Changing a nanobody against a Bacillota phage protein

The target is a phage protein from Bacillota, or possibly one domain of it. Its site combines helical surfaces with loops, offering both hydrophobic and charged side chains.

Target sequence: MNFKNLVNEVKKQTSKDYEVCSDIINAYEKYCEEEIKRPFKEDIDTNMIDWISSSTNYDAQTVNVVLVSLVSIVREGLKNKIPFMK

The binder is a 120-residue nanobody whose three variable loops are CDR1, CDR2 and CDR3.

Starting sequence: QVQLQESGGGSVQAGGSLRLSCVASGSISGIINTDWYRQAPGKQRELVAGIARDGTISYGDFVKGRFTISRDNAKNTVYLQMDSLKPEDTAVYYCAALDIRRGFELEEYWGHGTQVTVSS

Folding the sequences together gives this model.
């Protein structure tokens, strides 16, 4: 799944504007790479939400809604590739 | 960007043991899962064992406690300890890794395989 399709799917699930979804997804990727040194984190915690909210200037509720959708989509893709992951 | 190299295959009599190694090199920071698969001639490839980045382990049903997967992060190596080998375990064993790339794109990488032959 390419980035544009990922953002559009998150947009569909959250009803947030494309730019809002795109900005938060990019910030999530940066957070994972730079702050926790991991490619992906399933747990959406307050440290993550606060960091992304500060980085993007979107409110915590909007960040949370977008992140829940993002993690769900990535997790479903992983489940299809990792047979024992349920 | 990821290279996988299997080793440790060979010939052994039934009841014997082998330890397979899979060494990962290249851009490996995005690897989230490493699996062992096997394929005998004329048969479908089947999952033997897998180990996720978080340490979660799974085995194929046919393993029944005979094989153990483990990982040494310092050496970027995943092991498959195979005990109580049976002629039915004869196959080429493949290491496969799942890498999560930027933009959350998933990529699969495969080793070239190592032959395991179990004689009665």
């Amino acid at each position: 799944m390419n980035f544009k399709n990922l953002v559009n799917e998150v947009k569909k699930q959250t009803s947030k504007d494309y730019e809002v979804c795109s900005d938060i997804i990019n910030a999530y990727e940066k957070y994972c790479e730079e702050e926790i040194k991991r490619p992906f984190k399933e747990d959406i915690d307050t440290n993550m939400i606060d960091w992304i909210s500060s980085s993007t200037n979107y409110d915590a509720q909007t960040v949370n809604v977008v992140l829940v959708s993002l993690v769900s989509i990535v997790r479903e893709g992983l489940k299809n590739k990792i047979p024992f992951m349920k | 960007q990821v290279q996988l190299q299997e080793s440790g295959g060979g010939s052994v009599q039934a009841g014997g043991s082998l330890r397979l190694s899979c060494v990962a090199s290249g851009s490996i920071s995005g690897i989230i899962n490493t699996d062992w698969y096997r394929q005998a001639p004329g048969k479908q490839r089947e999952l033997v064992a897998g180990i996720a980045r978080d340490g979660t382990i799974s085995y194929g049903d046919f393993v029944k406690g005979r094989f153990t997967i483990s990982r040494d992060n310092a050496k970027n190596t995943v092991y498959l300890q195979m005990d109580s080998l049976k002629p039915e375990d004869t196959a080429v064993y493949y290491c496969a890794a799942l890498d999560i790339r930027r933009g959350f794109e998933l990529e699969e990488y495969w080793g070239h395989g190592t032959q395991v032959t179990v004689s009665s």

Residues are numbered sequentially along each chain, not by an antibody scheme. All structures and binding effects here are computed predictions, not experimental findings. Each round makes a change to the running best, initially the starting design, which the model cannot place confidently on the target.

Problem: In CDR1, Asn33 has no reliable contacts to describe. How does changing asparagine 33 to threonine affect predicted binding?

Solution: It probably matches the starting design, which stays. The placement remains uncertain, so this exchange of small polar residues reveals little.

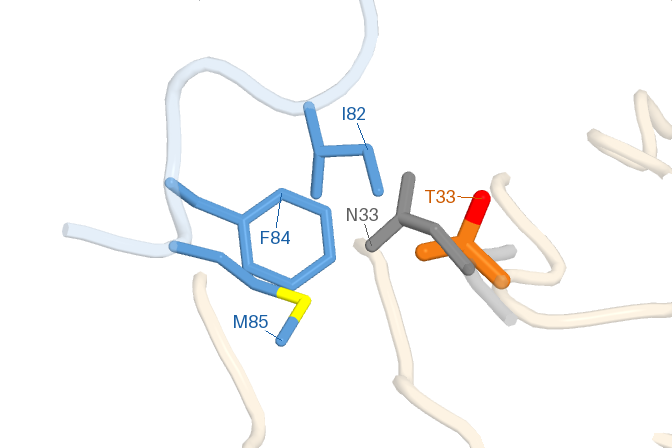
Asparagine 33 to threonine near target Ile82, Phe84 and Met85, with the old side chain gray, the new one orange and target residues blue. Each close-up shows one of several predicted models, with close polar atoms joined by dashes; the text goes by what most predictions agree on, which may be fewer bonds.

Problem: Glu108 in CDR3 likewise has no dependable partner. How would you describe the predicted impact of glutamate 108 to aspartate?

Solution: Positive, most likely, and this becomes the running best. Asp108 forms a salt bridge with target Lys81. Both acids carry the same charge, so the shorter reach may position it better.

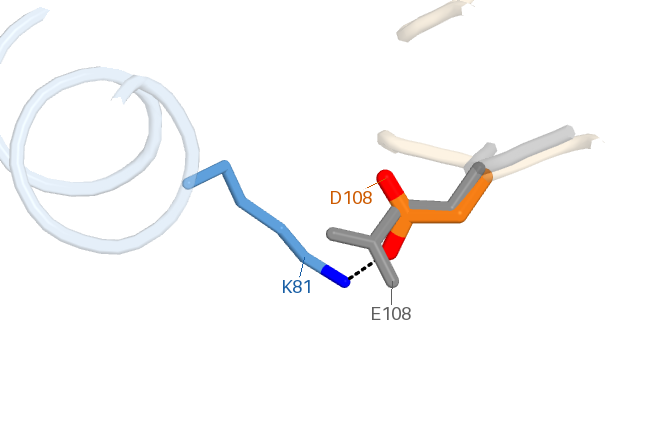
Glutamate 108 to aspartate, with target Lys81.

Problem: Ser29 in CDR1 makes no lasting contact with the target. In what direction, if any, would serine 29 to phenylalanine move predicted binding?

Solution: Sharply upward, and the change is kept. Phe29 lies against target Glu33, Lys37, Arg38 and Pro39. Binder Ile32 gains target Ile82, binder Ile100 shifts from target Pro39 to Phe40 and Leu78, and binder Arg102 loses its hydrogen bond to target Asn26. The broad ring probably covers proline and the carbon portions of the charged residues, settling the neighboring loops.

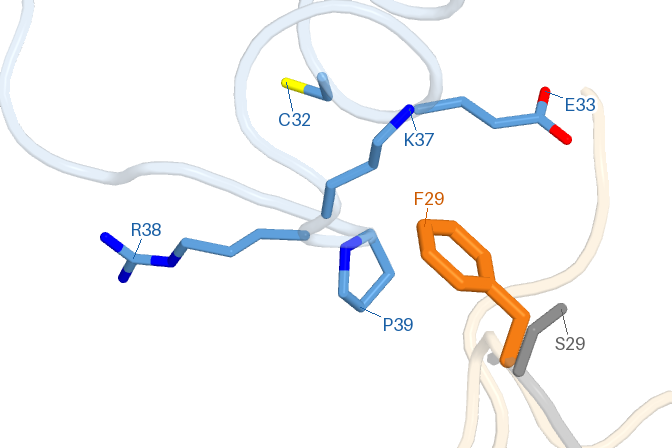
Serine 29 to phenylalanine, with target Cys32, Glu33, Lys37, Arg38 and Pro39.

Problem: Ile51 in CDR2 has no consistent target partner. True or false: the isoleucine 51 to proline variant is predicted to bind less tightly than the running best.

Solution: True, much less tightly. Pro51 only grazes target Ile82 and Phe84, while binder Ile32 and Asn33 lose target Ile82 and binder Arg53 loses target Pro39. Proline restricts the backbone and lacks an amide hydrogen, so it may distort the strand supporting these residues.

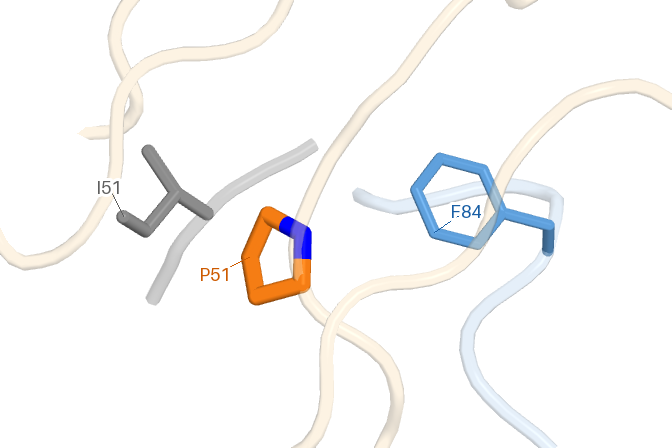
Isoleucine 51 to proline near target Phe84, with the old binder laid onto the new pose.

Problem: Ile57 in CDR2 also makes no regular target contact. Is the isoleucine 57 to leucine variant expected to bind better or worse?

Solution: Neither; about the same, so the running best stands. Leu57 finds no partner either, and a similar side chain away from the interface plausibly matters little.

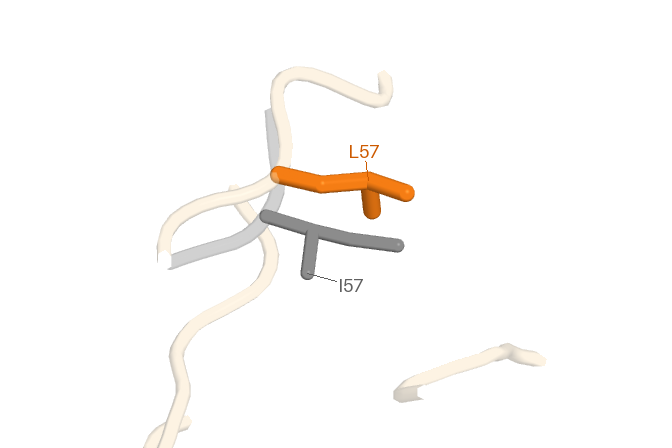
Isoleucine 57 to leucine, with no target residue close enough to draw.

Problem: Asn33 in CDR1 now rests against target Ile82. Evaluate how asparagine 33 to serine affects predicted binding.

Solution: It probably underperforms the running best. Ser33 still meets target Ile82, so the contacts do not explain the drop. Asparagine may simply fit this space better.

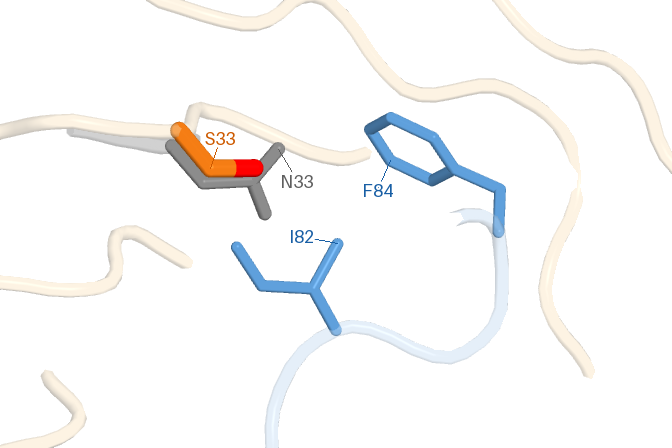
Asparagine 33 to serine, with target Ile82 and Phe84.

Problem: Ile100 in CDR3 sits against target Phe40 and Leu78. How would you describe the predicted impact of isoleucine 100 to tryptophan?

Solution: Strongly negative, most likely. The model can no longer place the binder with confidence. This hydrophobic patch may have room for isoleucine but not for a rigid double ring.

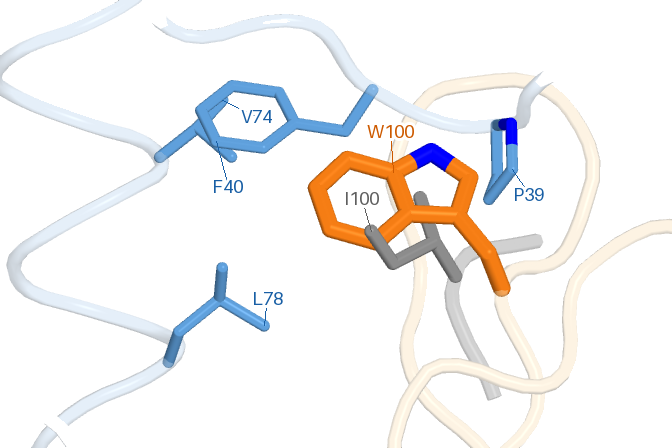
Isoleucine 100 to tryptophan, with target Pro39, Phe40, Val74 and Leu78.

Problem: The backbone of Gly103 in CDR3 hydrogen-bonds to target Glu29. Which way, if any, would glycine 103 to phenylalanine move predicted binding?

Solution: Steeply downward. Phe103 keeps the hydrogen bond and presses against target Phe3 and Glu29, but binder Phe29 loses target Glu33 and binder Ile32 loses target Ile82. The added bulk may displace the binder, or the loop may need glycine's backbone freedom.

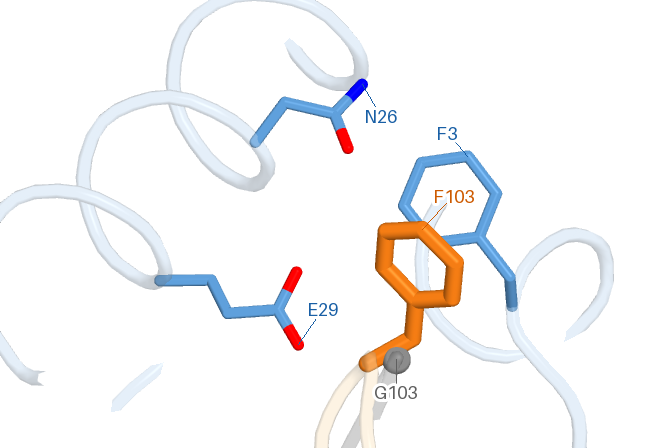
Glycine 103 to phenylalanine, with target Phe3, Asn26 and Glu29.

Problem: Asp35 in CDR1 lightly brushes target Pro83 and Phe84. True or false: the aspartate 35 to glutamate variant is predicted to bind less tightly than the running best.

Solution: True, by a wide margin. Glu35 settles against target Phe84 and binder Ala52 reaches target Met85, but Leu47 in the binder's framework loses target Pro83. The longer acid may push charge into a hydrophobic area and shift the target's tail.

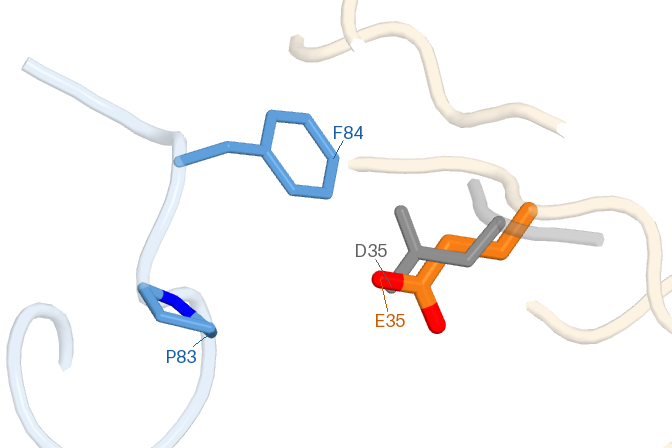
Aspartate 35 to glutamate, with target Pro83 and Phe84.

Problem: Ile32 in CDR1 leans on target Leu78 and Ile82. Would the isoleucine 32 to threonine variant be expected to bind better or worse?

Solution: Much worse than the running best. Thr32 only skims target Pro39, Leu78 and Ile82. Being smaller and more polar, it probably covers this greasy surface poorly.

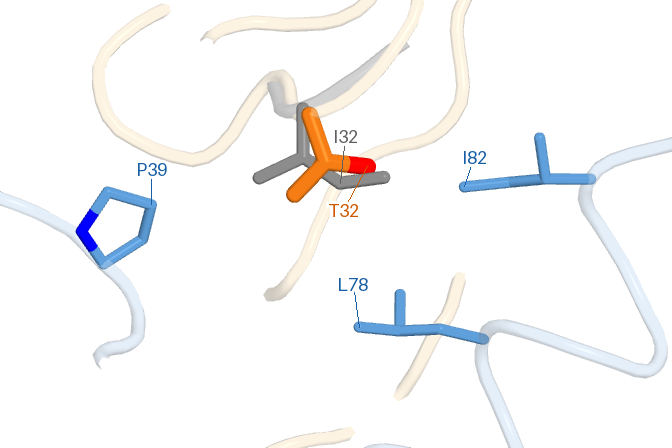
Isoleucine 32 to threonine, with target Pro39, Leu78 and Ile82.

Problem: Phe29 in CDR1 covers target Glu33, Lys37, Arg38 and Pro39. Evaluate how phenylalanine 29 to leucine affects predicted binding.

Solution: It probably falls far short of the running best. Leu29 makes only glancing contact with target Lys37 and Pro39, and binder Ile100, Phe104 and Leu106 lose target Phe40, Ile25 and Gly77, respectively. Hydrophobicity alone seems insufficient without the ring's broad face.

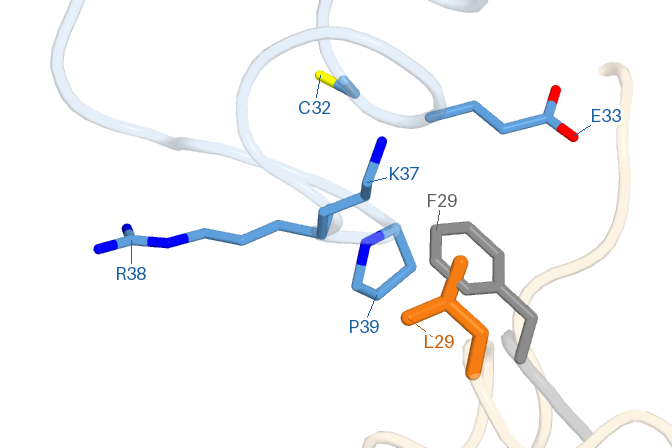
Phenylalanine 29 to leucine, with target Cys32, Glu33, Lys37, Arg38 and Pro39.

Problem: Leu98 in CDR3 nestles against target Lys81 and Ile82. How would you describe the predicted impact of leucine 98 to phenylalanine?

Solution: Very negative, most likely. The binder's placement becomes uncertain, leaving no contacts to interpret. A ring may be too wide for the space that leucine fills.

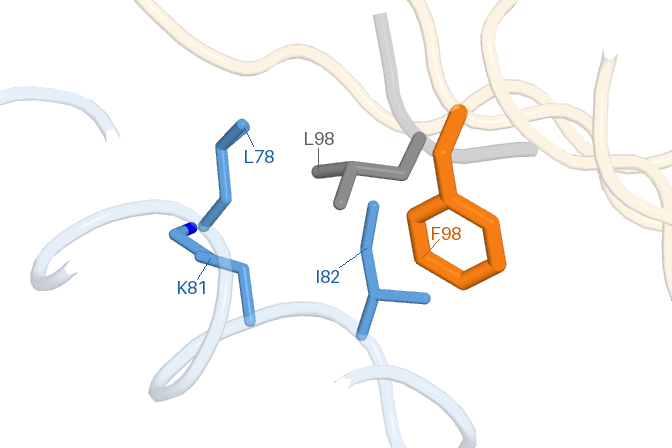
Leucine 98 to phenylalanine, with target Leu78, Lys81 and Ile82.

Problem: Gly30 in CDR1 just grazes target Pro39. In what direction, if any, would glycine 30 to lysine move predicted binding?

Solution: Far downward. Lys30 forms a salt bridge with target Glu33, binder Ile32 and Ile100 gain target Pro39, and binder Arg102 regains its hydrogen bond to target Asn26. However, binder Phe29 loses target Lys37, Arg38 and Pro39. A long side chain here seems to disturb packing worth more than the new bonds.

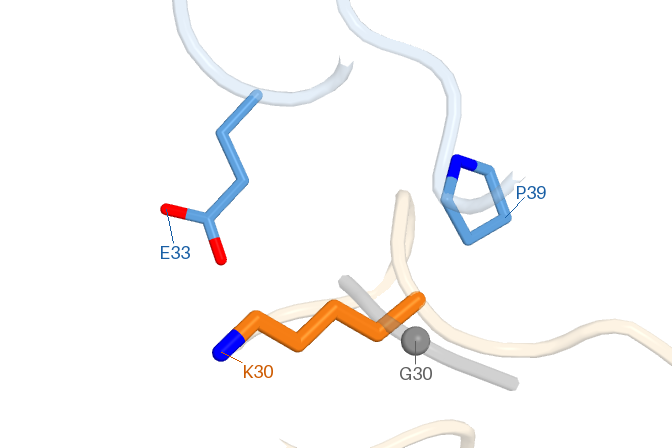
Glycine 30 to lysine, with target Glu33 and Pro39.

Problem: Leu106 in CDR3 lies along target Gly77, Leu78 and Lys81. True or false: the leucine 106 to methionine variant is predicted to bind less tightly than the running best.

Solution: True, it is expected to bind less tightly. Met106 keeps those partners and adds target Val74, while binder Ile32 gains target Pro39. The contacts do not account for the loss, though flexible methionine may cost more to hold still than leucine.

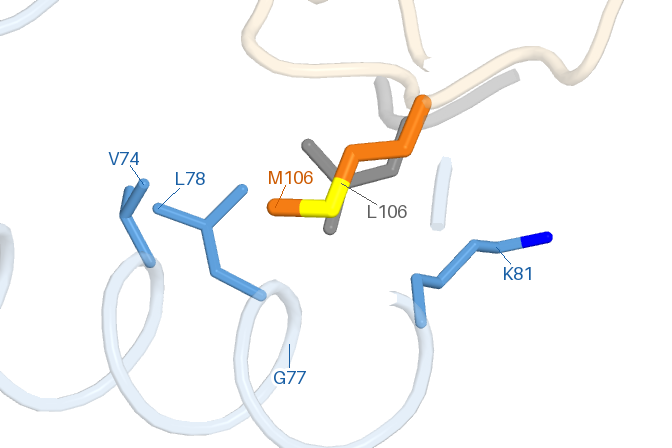
Leucine 106 to methionine, with target Val74, Gly77, Leu78 and Lys81.

Problem: Asn33 in CDR1 contacts target Ile82. Is the asparagine 33 to leucine variant expected to bind better or worse?

Solution: Worse than the running best. Leu33 touches target Ile82 and Phe84, but binder Ile32 loses target Ile82. Since serine also does worse, asparagine's particular combination of size and polarity may suit this spot.

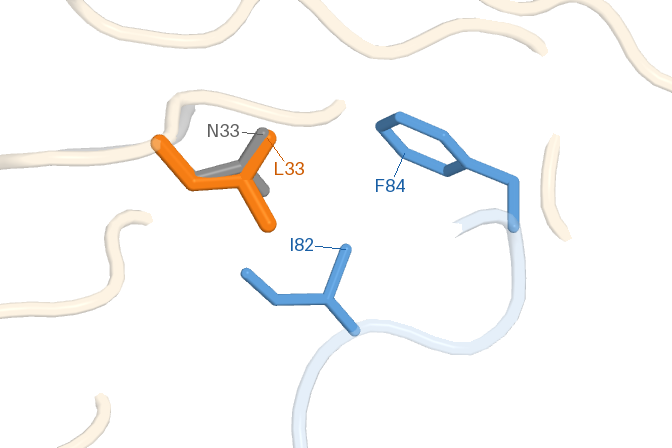
Asparagine 33 to leucine, with target Ile82 and Phe84.

Problem: Phe29 in CDR1 spans target Glu33, Lys37, Arg38 and Pro39. Evaluate how phenylalanine 29 to lysine affects predicted binding.

Solution: It probably underperforms the running best by a long way. Lys29 holds no lasting contact, binder Ile32 loses target Ile82, and binder Ile100 slips from target Phe40 and Leu78 to Pro39. Binder Glu105 does gain a hydrogen bond to the backbone of target Phe3. Like serine and leucine, lysine lacks the flat ring this patch seems to favor, and target Lys37 and Arg38 may also repel it.

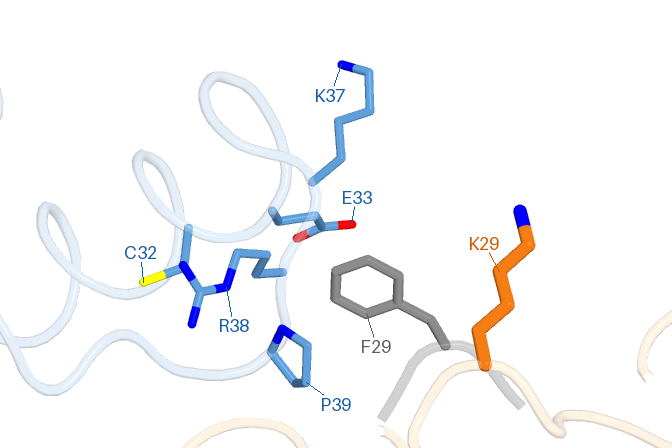
Phenylalanine 29 to lysine, with target Cys32, Glu33, Lys37, Arg38 and Pro39.

Problem: Gly30 in CDR1 makes only faint contact with target Pro39. How would you describe the predicted impact of glycine 30 to arginine?

Solution: Heavily negative, most likely. Arg30 forms salt bridges with target Glu29 and Glu33 and rests on Pro39. Binder Ile100 gains target Pro39 but loses Leu78, and binder Ile32 loses target Ile82. As with lysine, charge pairing appears to come at the expense of nearby packing.

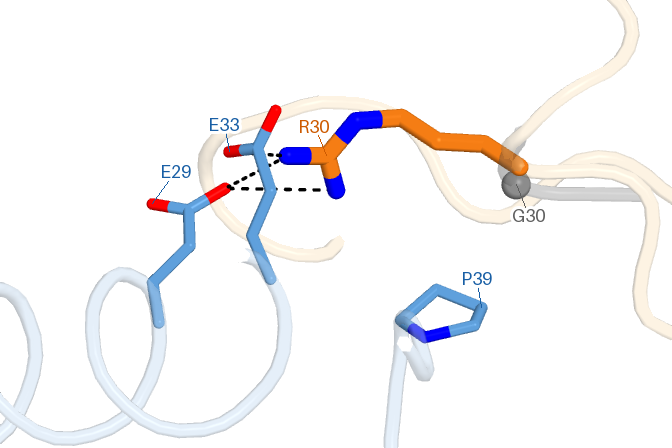
Glycine 30 to arginine, with target Glu29, Glu33 and Pro39.

Problem: Ser58 in CDR2 sits against target Phe84. Which way, if any, would serine 58 to glycine move predicted binding?

Solution: Strongly upward, making this the running best. Gly58 only brushes target Phe84, so added contact is not the explanation. Removing the side chain may relieve crowding or take a hydroxyl away from the hydrophobic ring.

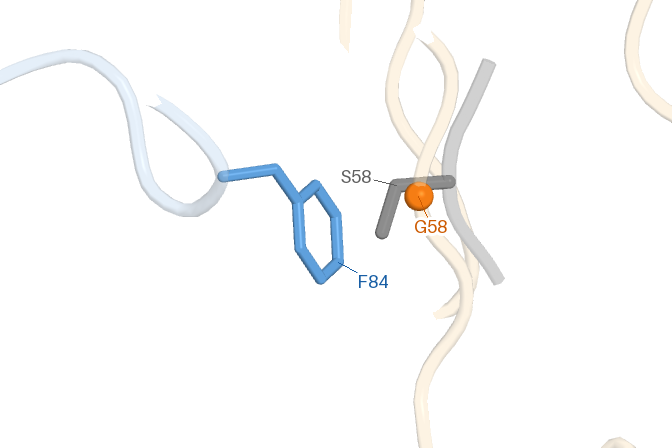
Serine 58 to glycine, with target Phe84.

Problem: Leu106 in CDR3 rests on target Gly77, Leu78 and Lys81. True or false: the leucine 106 to aspartate variant is predicted to bind less tightly than the running best.

Solution: True, far less tightly, and the model finds no reliable placement. Despite target Lys81 nearby, burying an acid against this helix is probably costly. Together with the methionine result, this suggests a need for both hydrophobicity and leucine's shape.

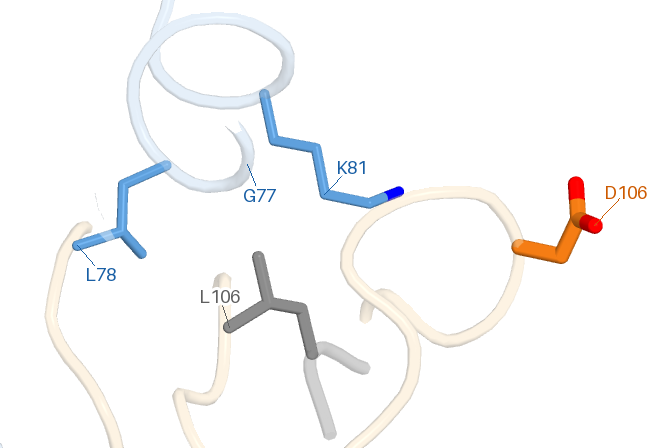
Leucine 106 to aspartate near target Gly77, Leu78 and Lys81, with the variant laid onto the earlier design's pose.

The overall best design carries glutamate 108 to aspartate, serine 29 to phenylalanine and serine 58 to glycine. It is predicted to bind far better than the start, with a confidently modelled interface.

Final sequence: QVQLQESGGGSVQAGGSLRLSCVASGSIFGIINTDWYRQAPGKQRELVAGIARDGTIGYGDFVKGRFTISRDNAKNTVYLQMDSLKPEDTAVYYCAALDIRRGFELEDYWGHGTQVTVSS

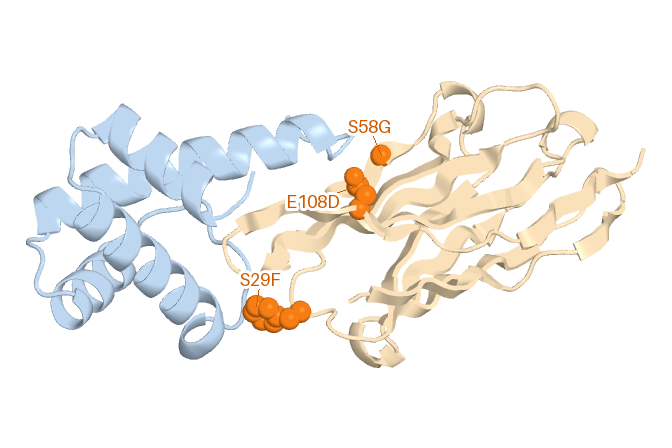
The whole final complex, with the target pale blue, the binder pale orange and side chains that differ from the start as orange spheres.

Against this target, the predictions favor a closely fitted hydrophobic CDR3. Binder Leu98 meets target Lys81 and Ile82, binder Ile100 meets target Pro39, Phe40 and Leu78, and binder Leu106 meets target Gly77, Leu78 and Lys81. Binder Phe104, never varied, sits among target Leu6, Ile25, Tyr28, Glu29, Leu70 and Val74. Polar contacts flank this core: binder Asp108 pairs with target Lys81, binder Arg102 with target Glu29 and Glu33, and the backbone of binder Gly103 with target Glu29.

In CDR1, the predictions favor phenylalanine at 29 over the target loop from Lys37 to Pro39, asparagine at 33 beside target Ile82, and the short aspartate at 35 beside target Pro83. Isoleucine is preferred to threonine at binder position 32, although it is not among the final model's steady contacts. Glycine is favored at binder positions 30, 103 and, beside target Phe84, 58.

They argue against large rings at binder positions 98, 100 and 103, long positive side chains at 30, proline at 51 and an acid at 106. An extra contact or salt bridge is a poor guide to predicted binding when it disturbs the packing around it.